Q: The target is a DUF4283 domain-containing protein from Fagaceae. All structures and binding effects discussed here are computed from models, and none has been tested experimentally.
Target sequence: MEKNSLVNTGLVGKLLSDRVINKNVIKAIILKAWRTSKSVQIVDLKENIFFFKFACEGDKKRILELGPWNIEGFPLILKRWHQNLSIEDMDFSSIPIWI
Starting antibody, VH and VL, each chain numbered sequentially from its first residue: VH: QVQLVQSGAEVKKPGSSVKVSCKASGGIIRQLAISWVRQAPGQGLEWMGWILPVFGAANYAQKFQGRVIITADESSNTAYMELNSLKSEDTAVYYCAKGLPDDDDGLPFDLRGGLDIWGQGTMVTVSS VL: DIVLTQTPLSLPVSLGDQASISCRSSQSLLDGFGDNNLHWYLQKPGQSPKLLIYKGSNRASGVPDRFSGSGSGTDFTLKISRVEAEDLGVYFCSQGDVNKPATFGAGTKLELK

Here is the predicted structure of the unmutated complex.
């Protein structure tokens, strides 16, 4: 099968919450809110920070275009991931609405 | 090809801690998914946890939560597993192992693959 | 936790025999990406495990084609078409992805009669 892997880059998301929220509850709410056509794998990175692997580019583009997202009253800040990025270098302090 | 070389055997007393190292060569540890798996004498394999150094993220089996710390040091190209509050039941060979490379999602490792390269193992004996 | 049940636990063979090992999972291992997250390892005496088959049916690099994996969902089989002396040891099936606790089968010892 021919791959188009260059366009299927995952997303990193940070839920800007001042409380610790059960990660399984967060994941369930995100999946229910997103209602993607295909599966999304959610990898726990750090408290309130997740990596999202999409099964198709269409879902990823839709999720990015429909943002910003609000989960349990808190913003979910999504950033594109590329192999050369470090989580430490990603800036989640800004709310994306001013982009 | 990546190789994983582990630290030598250790004999420990109950209640102490052990820290096993796993040095990568032929690859950059930042780009690996590293799991730790142990095997008690005459028994099967038991997964302890993993680290994804590129994300700075580690995850642990519930059985070991609170007793195990898995880290990676990019400057020495080495992963570590520290197991605290040792009991005689912790006597086992401890392995580090890396996941397969993944060229489908922009990550340098497969999130869902098997463990393709294993270290030689480190025997940890806990006895009084 | 997902339980993997291997049968048989011991498989005596003569060299040149076919061998077949079963792994049954308590839950389906077919994920939403279309992969069966079931892997097979061989551990020879005194050695680390070696990956043979990943994601149900894919041979790892350097694994001879006499090894084949099949099955989907909950029922998986590893076959060795002609057993050689280097194939003796303990075979484990395993499941897991990044966010699920990995588990292993109890092992199947392939040994000479």
């Amino acid at each position: 099968m021919e791959k188009n892997s260059l366009v299927n880059t995952g997303l990193v998301g940070k839920l800007l919450s001042d409380r610790v929220i059960n990660k399984n509850v967060i994941k369930a709410i995100i999946l229910k809110a997103w209602r993607t056509s295909k599966s999304v794998q959610i990898v726990d990175l750090k408290e309130n920070i997740f990596f999202f692997k999409f099964a198709c580019e269409g879902d990823k583009k839709r999720i990015l275009e429909l943002g910003p997202w609000n989960i349990e009253g808190f913003p979910l800040i999504l950033k594109r991931w590329h192999q050369n990025l470090s989580i430490e270098d990603m800036d989640f302090s800004s709310i994306p609405i001013w982009i | 090809q990546v190789q994983l070389v582990q630290s030598g055997a250790e004999v420990k007393k109950p209640g102490s801690s052990v820290k096993v190292s796993c040095k990568a060569s032929g690859g950059i540890i930042r780009q690996l998914a590293i799991s730790w798996v142990r095997q008690a004498p005459g028994q099967g394999l038991e997964w302890m946890g993993w680290i994804l150094p590129v994300f700075g993220a580690a995850n642990y089996a519930q059985k070991f939560q609170g007793r195990v710390i898995i880290t990676a040091d990019e400057s020495s190209n080495t992963a570590y597993m520290e197991l605290n509050s040792l009991k005689s039941e912790d006597t086992a060979v401890y392995y580090c192992a890396k996941g397969l490379p993944d060229d489908d999602d922009g990550l340098p490792f497969d999130l869902r693959g098997g463990l393709d390269i294993w270290g030689q193992g480190t025997m940890v004996t806990v006895s009084s | 936790d997902i339980v993997l049940t291997q049968t048989p636990l011991s498989l005596p063979v003569s060299l040149g025999d076919q061998a077949s090992i079963s792994c049954r999972s308590s839950q389906s291992l077919l994920d939403g990406f279309g992969d069966n997250n079931l892997h097979w390892y061989l551990q020879k005496p005194g050695q680390s495990p070696k990956l043979l088959i990943y994601k149900g049916s894919n041979r790892a690099s350097g694994v001879p084609d006499r090894f084949s994996g099949s099955g989907s969902g909950t029922d998986f089989t590893l076959k060795i078409s002609r057993v050689e002396a280097e194939d003796l040891g303990v075979y484990f099936c395993s499941q897991g992805d990044v966010n699920k606790p990995a588990t292993f089968g109890a092992g199947t010892k392939l040994e000479l009669k």
The first round makes three mutations in VH together: F to M at position 55 and A to F at position 57, both in CDR-H2, the chain's second binding loop, and D to E at position 102 in CDR-H3, its third. What happens?

A: The trio is predicted to impair binding by a large margin, so the starting design stays the current lead. In that design, VH F55 lies against target L45, F51, W81 and I87, VH A57 touches target L45, and VH D102 forms a salt bridge with target K53. With the mutations, the model can't place the antibody reliably, so there are no new contacts to read. Losing the aromatic ring at 55 may hurt in such a greasy patch, but the three changes can't be separated.

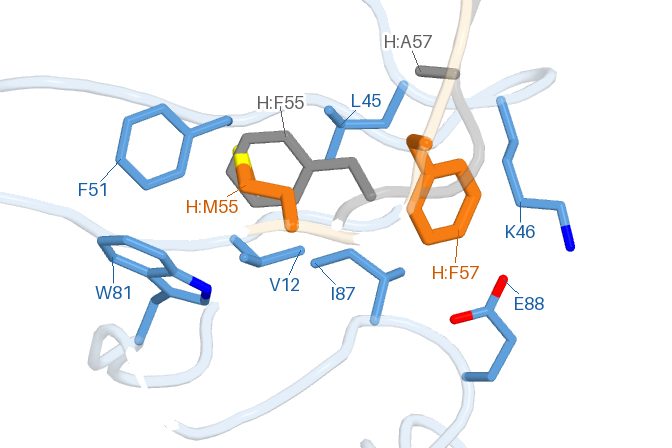
F55M and A57F in VH, with the old side chains in gray, the new ones in orange and target residues V12, L45, K46, F51, W81, I87 and E88 in blue. These views use one predicted model apiece and draw its polar contacts as dashes; the text counts only contacts that most of the models share.

Q: Next, one mutation in CDR-H3: D to E at position 103 of VH. Does it matter?

A: The modelled interaction is essentially unchanged, and the current lead stands. VH D103 only grazes target S5, and E103 has no lasting contact with the target. The mutation keeps the negative charge and adds a little length, so a small effect is plausible where so little is touched.

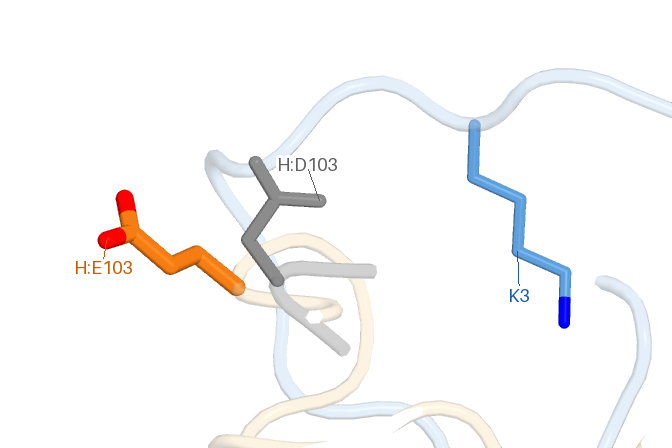
D103E in VH, shown with target K3.

Q: This round combines L to I at position 111 and R to S at position 112, both in CDR-H3 of VH, with N to D at position 99 in CDR-L3 of VL. How does the set do?

A: In silico it performs about level with the current lead, which is kept. VH L111 covers target Q41 and V43, while I111 keeps only Q41. VH R112 rests on target Q41 with its positive charge near that of target K53; S112 merely skims Q41. The side chain of VL N99 hydrogen-bonds to the backbone of target I42, a bond D99 gives up for light contact with I42 and V43. Elsewhere, VL D97 gains a hydrogen bond to target Q41. Gains and losses may offset each other, but the round can't assign them to single mutations.

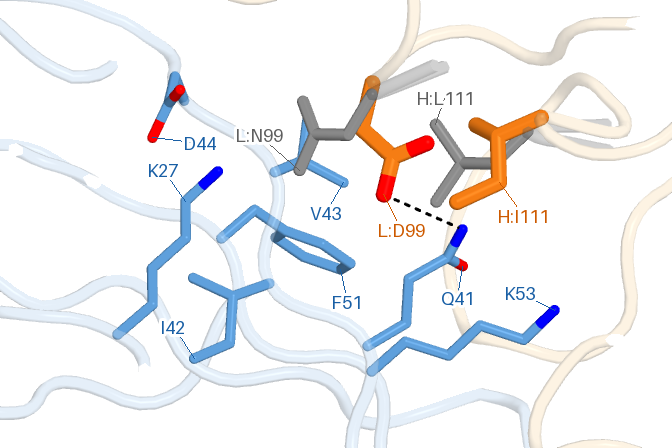
N99D in VL and L111I in VH, beside target K27, Q41, I42, V43, D44, F51 and K53.

Q: What about R to K at position 112 of VH, on its own?

A: No real change is predicted, and the mutation isn't carried forward. R112 leans on target Q41, close to the like charge of target K53, whereas K112 has only slight contact with Q41. Meanwhile, the side chain of VL N99 gains a hydrogen bond to the backbone of target D44. Both residues are positively charged, which may be why so little shifts.

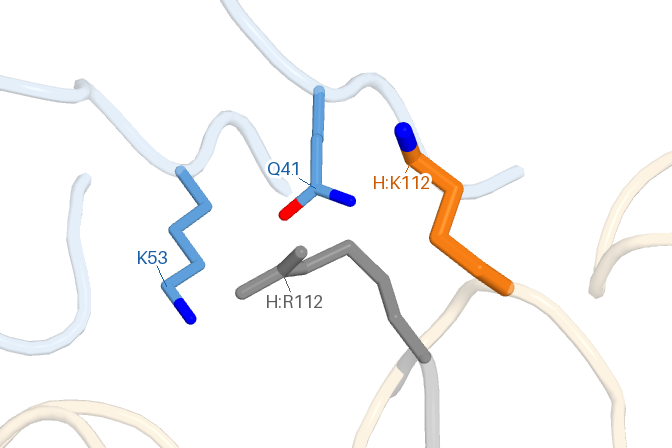
R112K in VH, near target Q41 and K53.

Q: Now L to F at position 111 of VH, swapping a branched side chain for an aromatic one?

A: It neither outperforms nor underperforms the current lead in silico, so the lead stays. F111 rests on target Q41 and V43, just as L111 does, and the side chain of VL N99 picks up a hydrogen bond to the backbone of target D44. One nonpolar residue replaces another, which fits the flat result.

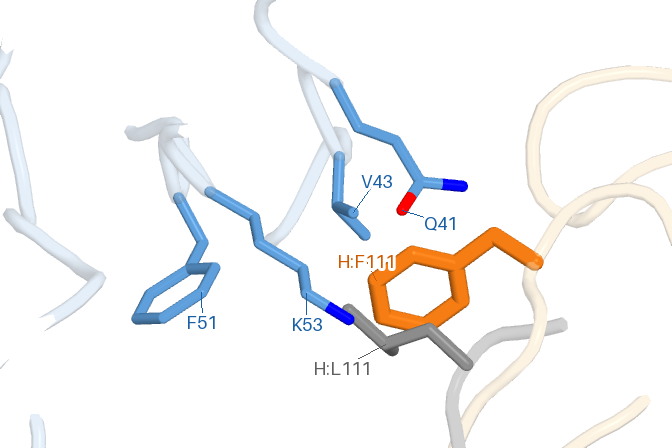
L111F in VH, with target Q41, V43, F51 and K53.

Q: In CDR-L3, V to L at position 98 of VL. What does the extra size do?

A: This one is predicted to improve binding, and it becomes the current lead. V98 and L98 both sit against target V43; the larger nonpolar side chain may simply cover it better. The surroundings rearrange too. VH L111 trades target Q41 for K53, and VH D102 loses its salt bridge with K53.

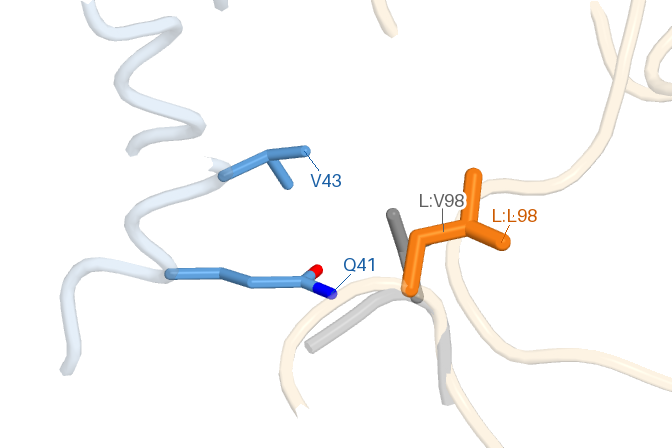
V98L in VL, against target Q41 and V43.

Q: With L98 in place, L to Y at position 52 of VH, in CDR-H2?

A: A large predicted loss, so the current lead is unchanged. L52 has only marginal contact with target L45, and with Y52 the model finds no dependable placement for the antibody. The bulkier, more polar side chain may fit poorly beside L45, though without a reliable complex that is a tentative reading.

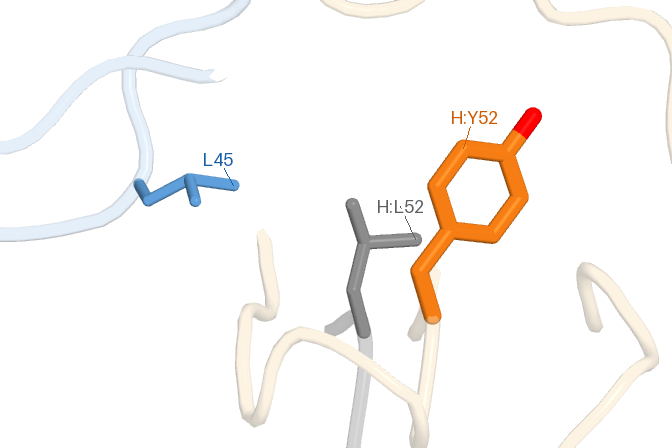
L52Y in VH, near target L45.

Q: Then G to M at position 106 of VH, in CDR-H3, where a glycine gains a long side chain?

A: The modelled interaction gets weaker, and the mutation is dropped. G106 makes a hydrogen bond through its own backbone to target W81. M106 loses that and lies against target N8, H82 and Q83 instead. Its neighbour VH D105 loses both its contact and its salt bridge with target K53, although VH D102 forms one there. VH L111 gains target Q41 but leaves F51. The added bulk probably disturbs the loop more than its new contacts repay.

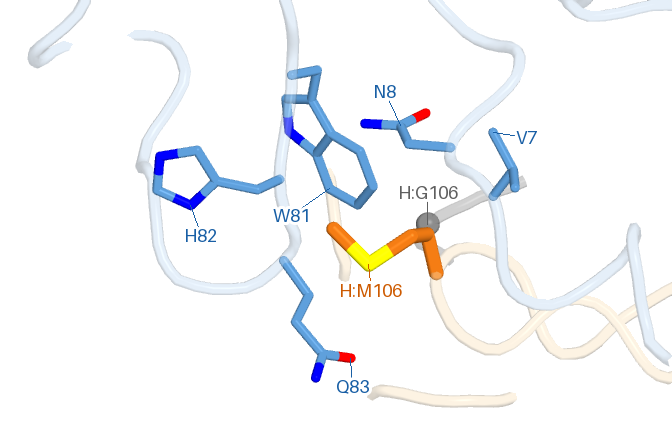
G106M in VH, among target V7, N8, W81, H82 and Q83.

Q: N to D at position 99 of VL, this time alone and alongside L98?

A: It outperforms the current lead in silico and replaces it. N99 has only light contact with target Q41, I42 and V43, while D99 settles firmly against Q41 and V43. The acidic side chain may suit polar Q41 better. The change has a cost, since VL L98 no longer rests on V43 in this model. The same mutation was part of the earlier neutral trio, so its value may depend on what surrounds it.

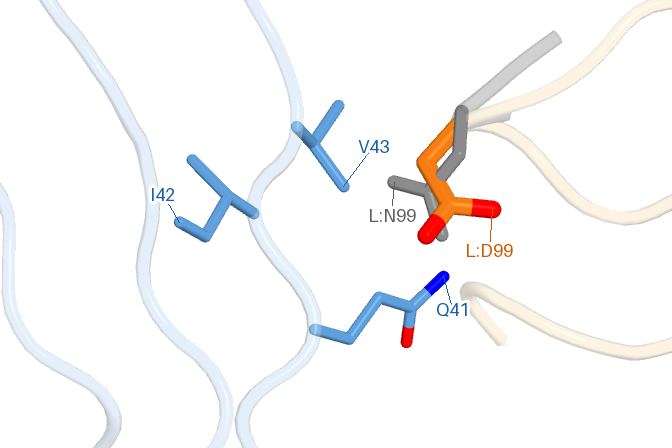
N99D in VL, with target Q41, I42 and V43.

Q: R to K at position 112 of VH again, now on this newer background?

A: Again the prediction barely moves, and the current lead keeps R112. There, R112 sits near the like charge of target K53. K112 instead touches target Q41 and hydrogen-bonds to it, and VH L111 also gains contact with Q41. Those additions bring no predicted benefit, and the contacts don't show why.

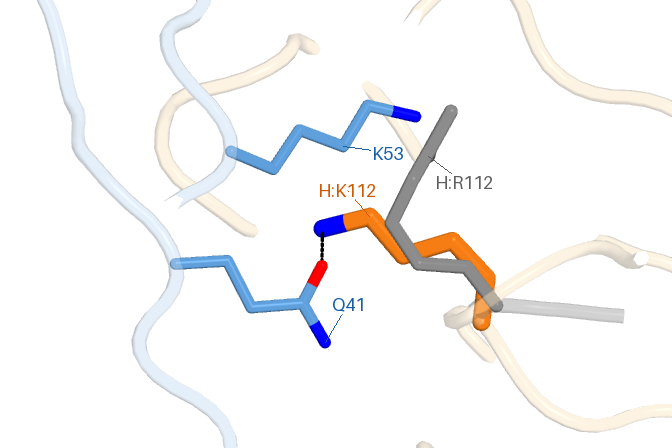
R112K in VH on the newer background, near target Q41 and K53.

Q: A triple next: L to N at position 111 and R to Q at position 112 in VH, plus F to N at position 33 in CDR-L1 of VL?

A: Binding is predicted to suffer badly, and all three mutations are discarded. VH L111 covers target V43, F51 and K53, but N111 holds nothing steadily, and neither does Q112. VL F33 spans target S39, V40, Q41, K53, F54 and A55, while N33 only brushes K38, S39 and A55. The antibody shifts on the target, and new contacts appear: VH D102 with K53, VH P108 with W81 and VH F109 with F51. Replacing two nonpolar side chains with polar ones is a likely cause, but the round can't divide the blame.

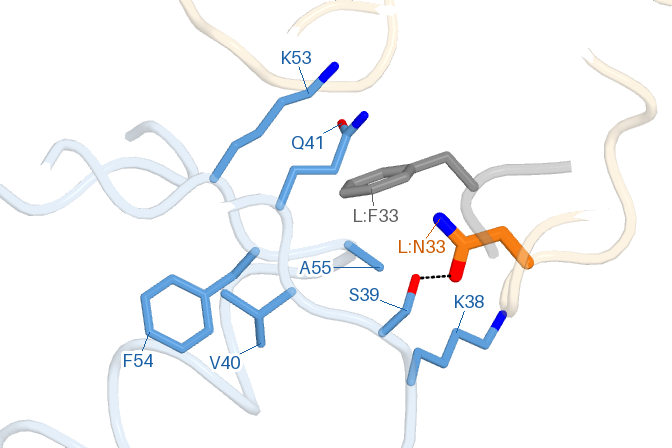
F33N in VL, facing target K38, S39, V40, Q41, K53, F54 and A55.

Q: G to I at position 96 of VL, in CDR-L3?

A: By itself, this underperforms heavily in silico and isn't kept. Neither G96 nor I96 has a steady contact with the target. VH R112 and VL D97 each gain a hydrogen bond to target Q41, while VH L111 loses V43 and VL D99 loses Q41. Those shifts don't account for so large a drop.

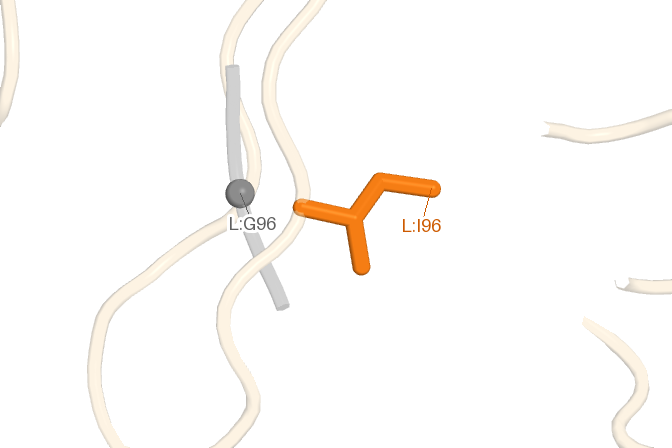
G96I in VL, with no target residue close enough to be drawn.

Q: W to G at position 50 of VH removes a whole aromatic side chain from CDR-H2. The result?

A: A clear predicted loss; W50 stays. It rests on target V43, and G50 touches nothing steadily. VH L111 also lets go of target V43, F51 and K53. Three hydrogen bonds appear: from the side chain of VH R30 to the backbone of target Q83, from the backbone of VL G32 to target S39, and from VL D97 to target Q41. They don't make up for what is probably lost nonpolar contact.

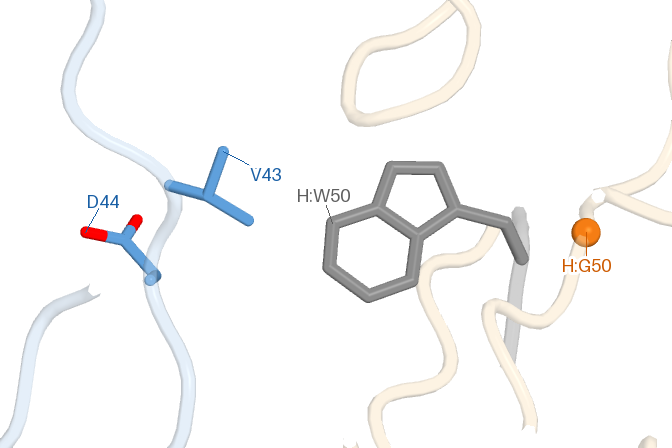
W50G in VH, beside target V43 and D44.

Q: Back to position 106 of VH, this time G to F?

A: The modelled interaction gets much weaker, so G106 is retained. F106 gains broad contact with target N8, G10, F51, W81 and H82, but the backbone hydrogen bond from G106 to W81 goes. VH D105 again loses its contact and salt bridge with target K53, and VH L111 leaves V43. The side chain of VH R30 does gain a hydrogen bond to the backbone of Q83. As with methionine, bulk here seems to cost more than it brings.

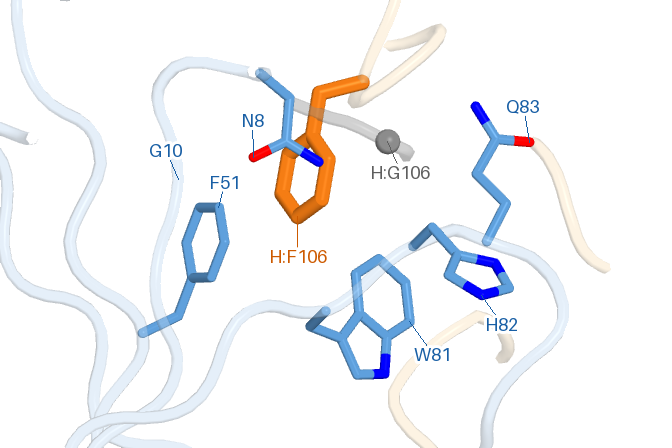
G106F in VH, with target N8, G10, F51, W81, H82 and Q83.

Q: And D to P at position 105 of VH, next door?

A: It is predicted to impair binding, and the current lead holds. D105 contacts target F51 and K53, forms a salt bridge with K53 and shares a backbone-to-backbone hydrogen bond with G10. P105 only skims target Q83. VL F33 loses V40 and K53, and VL D99 loses Q41. New bonds from VH R30 to the backbone of Q83, VH D102 to K53 and VH D104 to T9 don't compensate. Proline has no charge to pair with K53, a likely part of the loss.

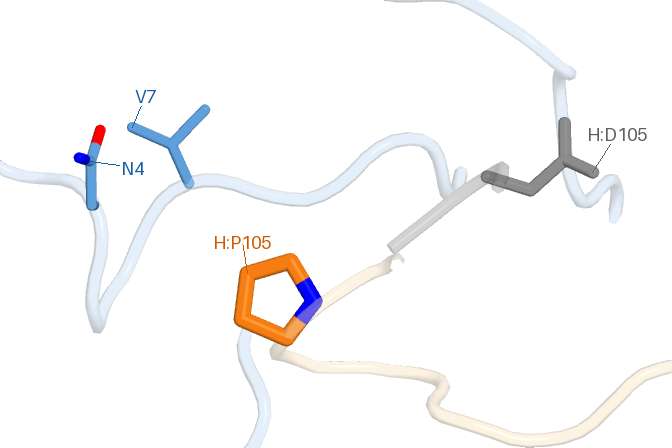
D105P in VH, with the old binder laid onto the new pose and target N4 and V7 drawn.

Q: Another triple: L to Q at position 100 and D to E at position 103 in VH, with G to I at position 96 in VL?

A: Together they are a predicted gain, and all three are carried forward. None of these positions has a steady target contact before or after. The antibody shifts instead: VH L107 reaches target K53, VH F109 reaches F51 and VH D110 forms a salt bridge with K53, while VH L111 gives up V43, F51 and K53. Earlier, G96I alone did great harm and D103E alone did nothing, so the benefit belongs to the combination, and the contacts don't reveal how it arises.

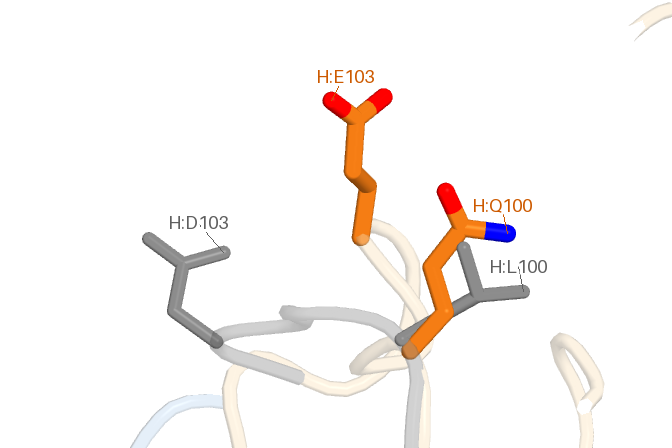
D103E and L100Q in VH, with the old binder laid onto the new pose and no target residue close enough to be drawn.

Q: Which design finishes best?

A: The last one, with L100Q and D103E in VH and G96I, V98L and N99D in VL. It is predicted to bind far better than the starting antibody, with moderate confidence in its modelled interface.
Final antibody, VH and VL: VH: QVQLVQSGAEVKKPGSSVKVSCKASGGIIRQLAISWVRQAPGQGLEWMGWILPVFGAANYAQKFQGRVIITADESSNTAYMELNSLKSEDTAVYYCAKGQPDEDDGLPFDLRGGLDIWGQGTMVTVSS VL: DIVLTQTPLSLPVSLGDQASISCRSSQSLLDGFGDNNLHWYLQKPGQSPKLLIYKGSNRASGVPDRFSGSGSGTDFTLKISRVEAEDLGVYFCSQIDLDKPATFGAGTKLELK

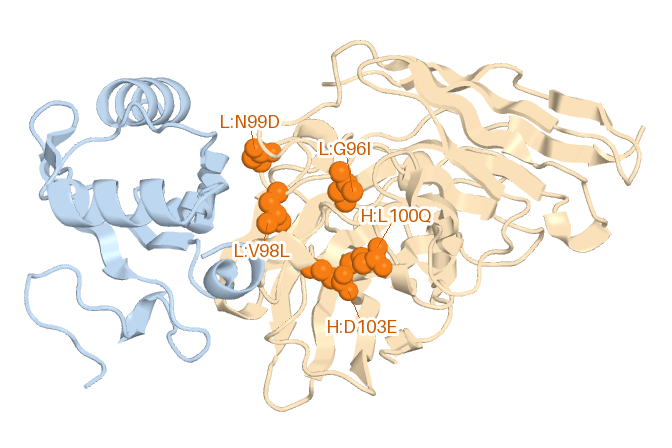
The whole final complex, with the target in pale blue, the binder in pale orange and the side chains that differ from the start as orange spheres.

Q: What, then, does this target want from a binder?

A: The predictions favor nonpolar side chains over its greasy surface. VH F55 covers target L45, F51, W81 and I87, and VH W50 covers V43. Removing W50 alone is costly; F55 was changed only within a failed trio. At VL 98, leucine is favored over valine. VH 111 accepts leucine or phenylalanine, while asparagine there, and at VL 33, appeared only in a failed triple.

Target K53 calls for negative charge, supplied in the final model by VH D105 and D110. Proline at 105 is unfavorable. Near target Q41, aspartate at VL 99 is favored once L98 is present. VH 112 tolerates arginine or lysine.

Avoid bulk at VH G106, where both methionine and phenylalanine fail, and tyrosine at VH 52. Treat VL G96I with caution, since its predicted effect reverses with its partners.